# Reshaping a nanobody's interface with PurS

The target was PurS, a subunit of phosphoribosylformylglycinamidine synthase: MSTYVVHVIIENKPNISDPEGDTILNDLVLKSKNSSIKKIRAGKILKFTIEASNKKKAEKTVENICQELRIFNPLVSNVVIETKTN

The starting design was a nanobody: QVQLQESGGGSVQPGGSLTLSCAASGYTDRIAYMGWFRQAPGKENEGVAAISVKFGNTTYADSVKGRFTISRDNAKDTVYLRMNSLKPEDTAIYYCASSVFVGSGRRLIFYWGQGTQVTVSS

Predicted starting complex, target first:
Amino acid sequence: MSTYVVHVIIENKPNISDPEGDTILNDLVLKSKNSSIKKIRAGKILKFTIEASNKKKAEKTVENICQELRIFNPLVSNVVIETKTN
Amino acid sequence: QVQLQESGGGSVQPGGSLTLSCAASGYTDRIAYMGWFRQAPGKENEGVAAISVKFGNTTYADSVKGRFTISRDNAKDTVYLRMNSLKPEDTAIYYCASSVFVGSGRRLIFYWGQGTQVTVSS
């Protein structure tokens, strides 16, 4: 058994509005004259610390948890699940 | 690659019902979700309903809750969308979608069918 950190990276699909990213762009970045920045999209990372026999099992367990408990909404989210090794 | 075949589209009067079906083939043991998206003329693609293949739980867009039901036949890799109380606003091309976690980054990727037209008009 080893300890793994599995990241679940969640962001809105491209056609879904992103008020946090829009606010950062329009209210902060563009007001500072950093006009080369055209778009900012926000997301979240959920970091699962998990005991598992290997990386593949750690990732699968987290995938299953997300689906079973509806951790993300597949209709509106893009998701990446990846393991970071220590 | 997953292949998807939709059927069941057509024309119906407001208040009517239709049931769409979608059969999946190819690499179906890797599918995490199946679902439906729709695109009306001049509008963005909208997620309608999804079902978790492994767990059976469902998610709906607010615009269709209480009117549409997604279900799945586990034995046939087929998903259904039963649409009741149809409104003119439901007129769209409906696309079956399936998602798989692929690649070294375990990215959730959606595969799309060709679409089936649903028209609701008086």

Nothing here was measured; all structures and binding changes were computed. Residues are numbered sequentially along each chain, not by an antibody scheme.

The nanobody's CDR2 lay along the target's helix, with F55 against N64, Q67 and E68. Its CDR3 followed a target strand, R106 and L108 making backbone hydrogen bonds to I81 and V79, while R106 also formed a salt bridge to helix residue E63. In between, binder Y33 met target Q67, F72 and P74, and the framework reached target K13, N15 and L75.

## Variant 1

Engineered into the starting design, S52→N, F101→R and L108→N greatly loosened predicted binding. No reliable pose emerged. S52 had only grazed the target, but F101 had covered target E63 and I81, and L108 target F72, so lost hydrophobic contact is a plausible cause.

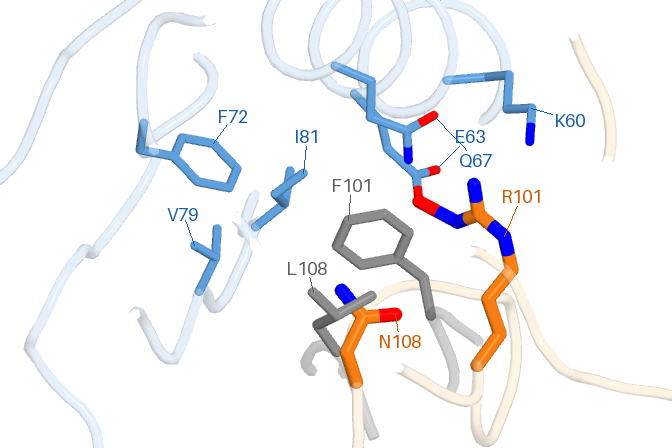
F101→R and L108→N near target E63, F72, V79 and I81, with old side chains gray, new ones orange and target residues blue. The close-ups each come from a single predicted structure, whose polar contacts are dashed; the discussion ignores those that don't recur across predictions.

## Variant 2

Next to the starting design, the variant with Y33→T and L108→I was predicted to bind far worse. Again the complex could not be placed with confidence. Threonine removed the ring lying against target Q67, F72 and P74, and isoleucine moved a branch closer to the backbone; either could have spoiled the fit.

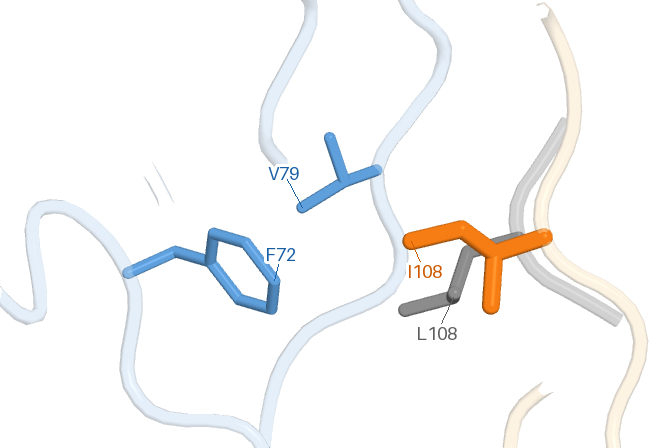
L108→I beside target F72 and V79.

## Variant 3

The binder bearing A32→R, T59→V and F110→Y was expected to stick about as well as the starting design. R32 gained a salt bridge to target E63 but approached the like-charged K60, perhaps cancelling the benefit. V59 extended its contact from target L75 to P74, and Y110 hydrogen-bonded to the P74 backbone. None was kept.

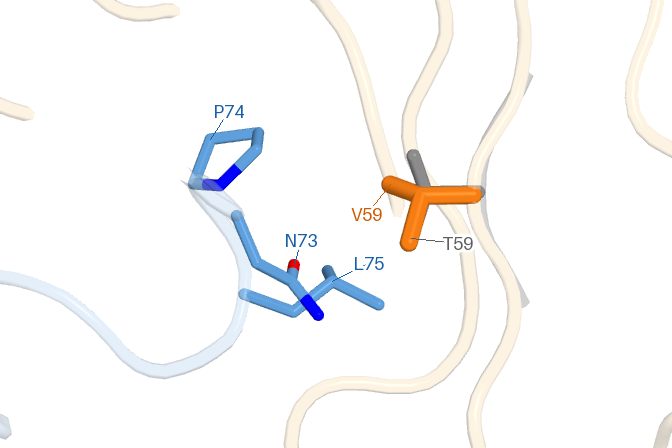
T59→V beside target N73, P74 and L75.

## Variant 4

Modelled together, F55→Y and L108→V appeared to impair binding severely. With no dependable pose, the cause was uncertain. Tyrosine added a hydroxyl to the ring on the target's helix, while valine shortened the side chain that had reached target F72.

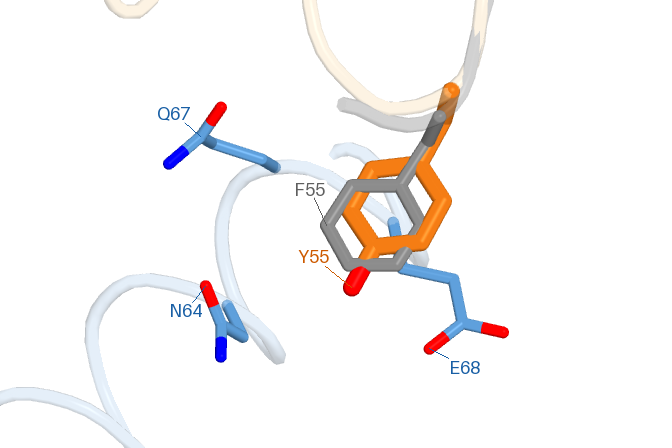
F55→Y beside target N64, Q67 and E68.

## Variant 5

Introducing A32→T and N57→V tightened predicted binding, and this became the working design. T32 rested on target Q67, which alanine had only brushed. V57 gave up hydrogen bonds to the backbone of target Q67 and E68 and lay against E68 and R70, whose aliphatic stems may suit a nonpolar neighbour.

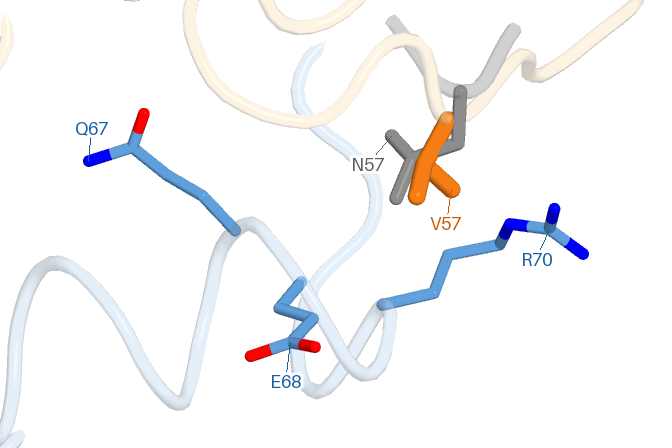
N57→V beside target Q67, E68 and R70.

## Variant 6

Compared with the working design, the variant with V57→N, L108→Q and F110→R bound worse in the prediction. N57 recovered its hydrogen bonds, but Q108 lost target F72, keeping only the backbone bond to V79. R110 made new hydrogen bonds yet sat near the positive target K13. The added polar contacts apparently did not repay the lost nonpolar ones.

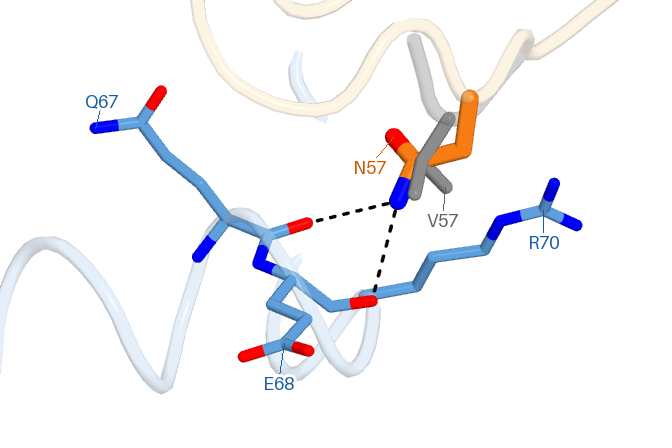
V57→N beside target Q67, E68 and R70.

## Variant 7

With F55→S and T58→Y, the binder was predicted to hold on far more weakly than the working design. S55 still touched target E68 but no longer N64 or Q67, whereas position 58 kept its backbone hydrogen bond to target R70. Losing the ring seems the likelier cause.

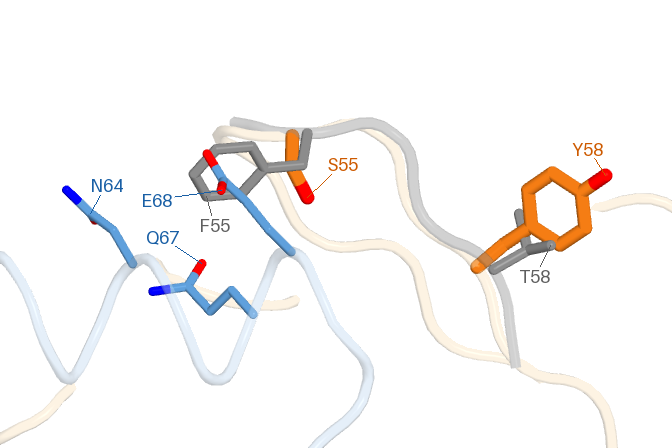
F55→S and T58→Y with target N64, Q67 and E68.

## Variant 8

The pair T32→L and G105→W appeared to weaken binding in the model. L32 met target Q67 as threonine had, and tryptophan, for all its bulk, only skimmed target V80, I81 and E82. These contacts do not explain the decline.

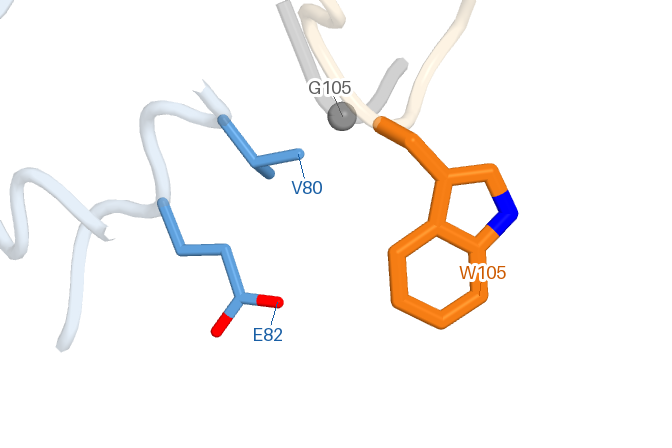
G105→W beside target V80 and E82.

## Variant 9

Built into the working design, R30→G, G105→P and R107→A strengthened predicted binding, and all were carried forward. Proline settled against target V80 and E82, where glycine had made scant contact, and may also have stiffened CDR3. A107 retained only a light touch on the strand, and position 30 had no lasting target contact either way.

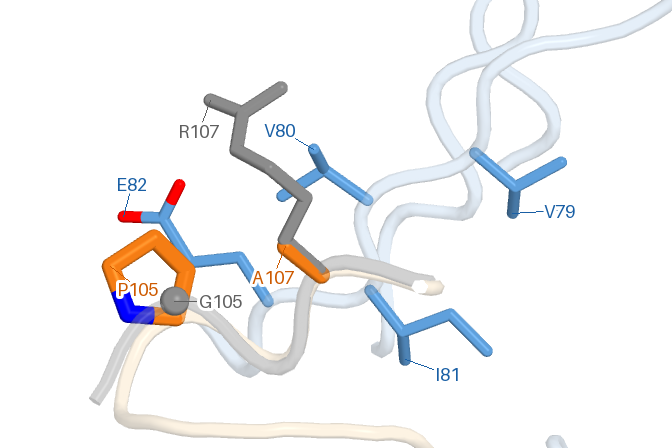
G105→P and R107→A along target V79 to E82.

## Variant 10

Beside the new working design, the variant with P105→F and A107→V was computed to bind worse. F105 kept target E82 and made a backbone hydrogen bond to I81, but left V80, which V107 now touched. Proline's compact, constrained shape may have mattered more than added surface.

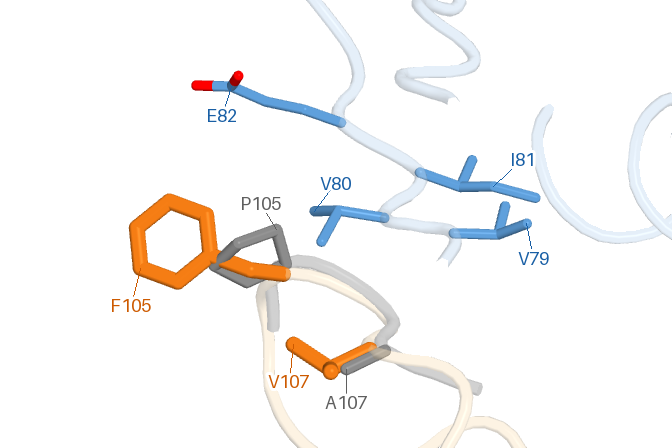
P105→F and A107→V along target V79 to E82.

## Variant 11

The binder carrying P105→V and L108→Y was expected to stick far worse than the working design. V105 lost steady contact with the target, and Y108 touched target F72 and V79 but lacked the backbone bond to V79. The salt bridge from R106 to target E63 also vanished, as did F110's contact with target P74, suggesting that CDR3 had shifted.

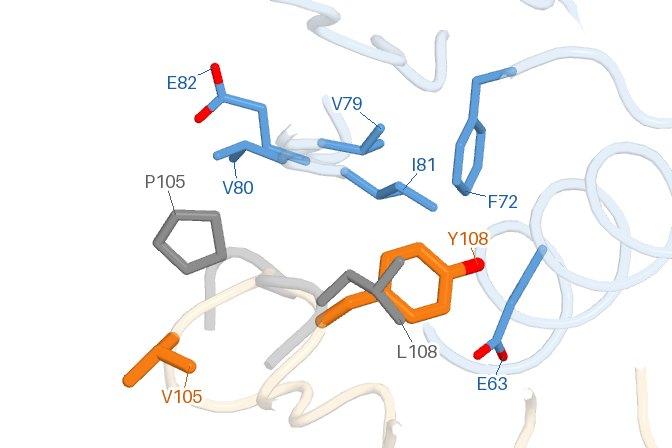
L108→Y and P105→V near target E63, F72 and V79 to E82.

## Variant 12

When modelled, A107→R and I109→T appeared to enhance binding, giving the next working design. The restored arginine leaned on target V80 again, and binder F101 gained contact with target V79. Position 109 made no persistent contact before or after, so any contribution from it was probably indirect.

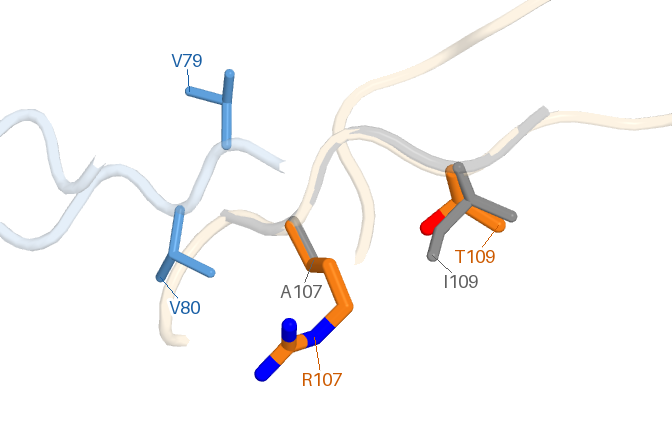
A107→R and I109→T near target V79 and V80.

## Variant 13

Adding F55→Y and S99→A left predicted binding about the same, and neither was kept. Tyrosine covered target N64, Q67 and E68 just as phenylalanine had, while position 99 stayed off the interface. That tolerance points to L108→V as the likelier problem in variant 4.

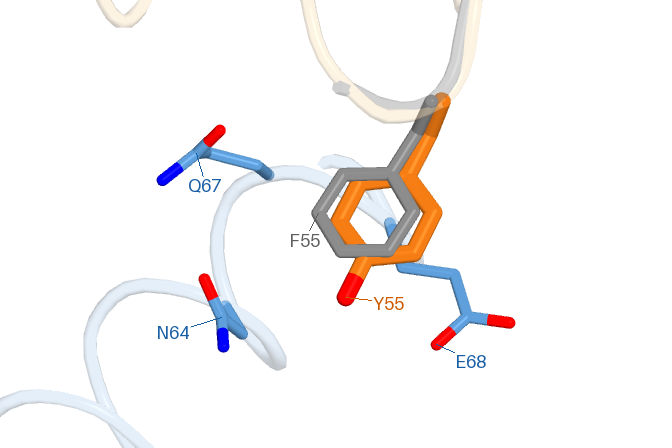
F55→Y against target N64, Q67 and E68.

## Variant 14

The variant with T32→A, F55→Y and V100→N was predicted to bind about as well as the working design. A32 drew back from target Q67 and F101 lost target V79, but Y55 held the helix contacts. Position 100 had no steady partner on the target.

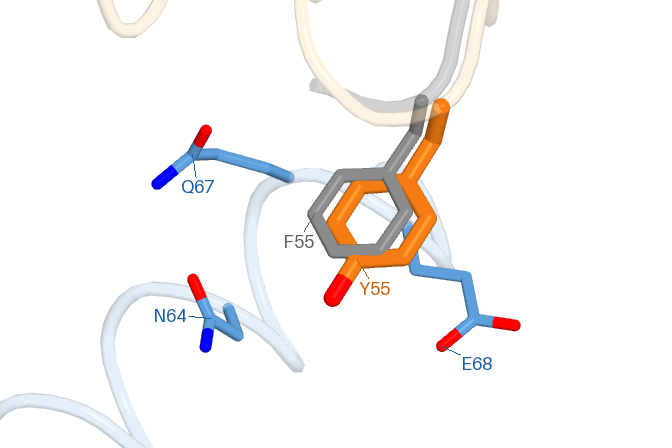
F55→Y near target N64, Q67 and E68.

## Variant 15

Bearing F55→Y and T58→P, the binder was expected to stick roughly as well as the working design. The ring's contacts were unchanged, and P58 preserved the backbone hydrogen bond to target R70, presumably through its carbonyl, since proline has no amide hydrogen.

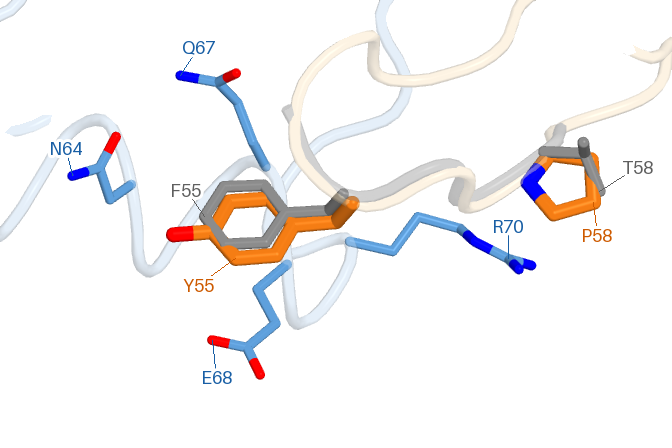
F55→Y and T58→P beside target N64, Q67, E68 and R70.

## Variant 16

In the model, F55→Y with V100→N appeared to leave binding unaffected. Y55 again lay on the target's helix and N100 stayed clear. Variant 14 differed only by T32→A and fared similarly, hinting that N57→V supplied more of the gain in variant 5.

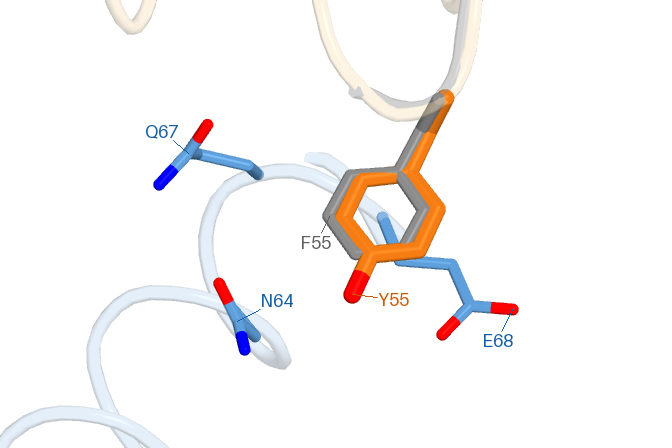
F55→Y with target N64, Q67 and E68.

## Variant 17

Placed in the working design, T32→S, F55→L and F101→H sharply loosened predicted binding. S32 scarcely reached target Q67, L55 lost target N64 and Q67, and H101 lost target F72 and V79. Leucine's retreat echoed serine's in variant 7, suggesting that position 55 needs a ring's breadth, though histidine may share the blame.

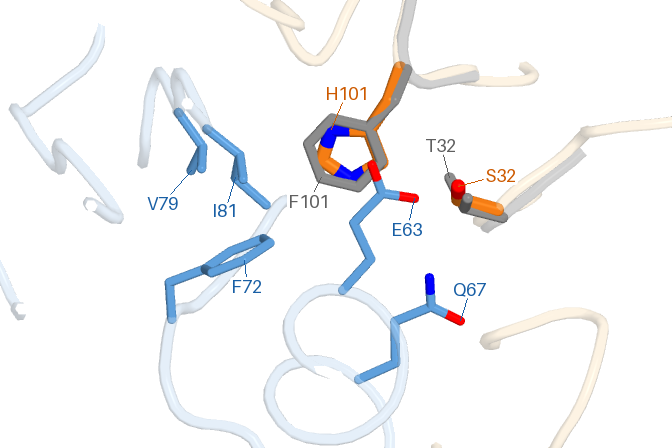
F101→H and T32→S near target E63, Q67, F72, V79 and I81.

## Variant 18

Next to the working design, the variant with F55→Y, T58→P and V100→N was predicted to bind about equally well. The helix contacts and the backbone bond to target R70 persisted, and N100 remained off the interface. The working design stayed as it was.

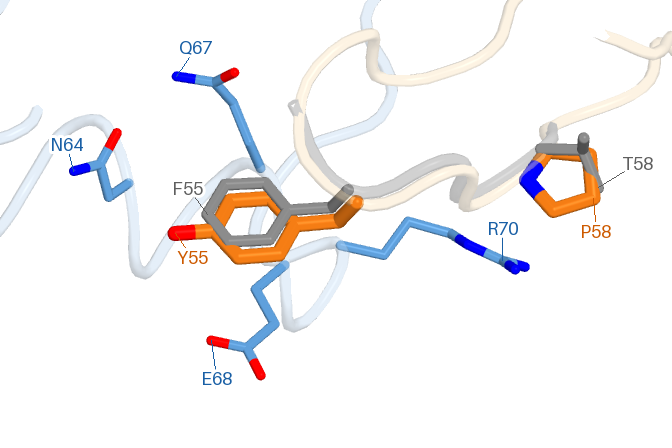
F55→Y and T58→P near target N64, Q67, E68 and R70.

## What the target wants

The best design was variant 12, carrying R30→G, A32→T, N57→V, G105→P and I109→T. It had a confidently modelled interface and was predicted to bind far better than the start.

Its sequence was: QVQLQESGGGSVQPGGSLTLSCAASGYTDGITYMGWFRQAPGKENEGVAAISVKFGVTTYADSVKGRFTISRDNAKDTVYLRMNSLKPEDTAIYYCASSVFVGSPRRLTFYWGQGTQVTVSS

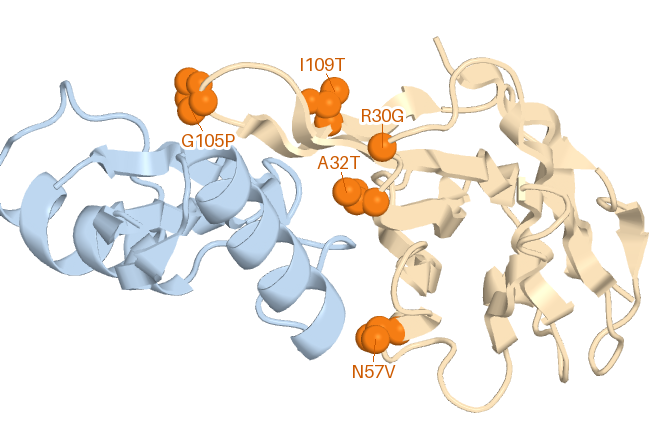
The final complex, with the target pale blue, the binder pale orange and side chains differing from the start as orange spheres.

Because replacements came in groups, preferences at single positions remain inferences. Along the target's helix, the predictions favor phenylalanine or tyrosine at binder position 55 and valine at 57. Around target F72 and P74, they favor keeping the binder's hydrophobic cluster of Y33, F101 and L108, with F110 or a tyrosine alongside. On the strand they favor proline at 105, arginine at 107, and the backbone pairing of R106 and L108, together with R106's salt bridge to target E63. Binder positions 99 and 100 tolerated the changes tried, and 58 accepted proline.

The predictions argue against nonaromatic residues at 55, polar ones at 101 and bulky ones at 105. Above all they discourage disturbing L108: every variant that replaced it, even conservatively, was predicted to bind worse.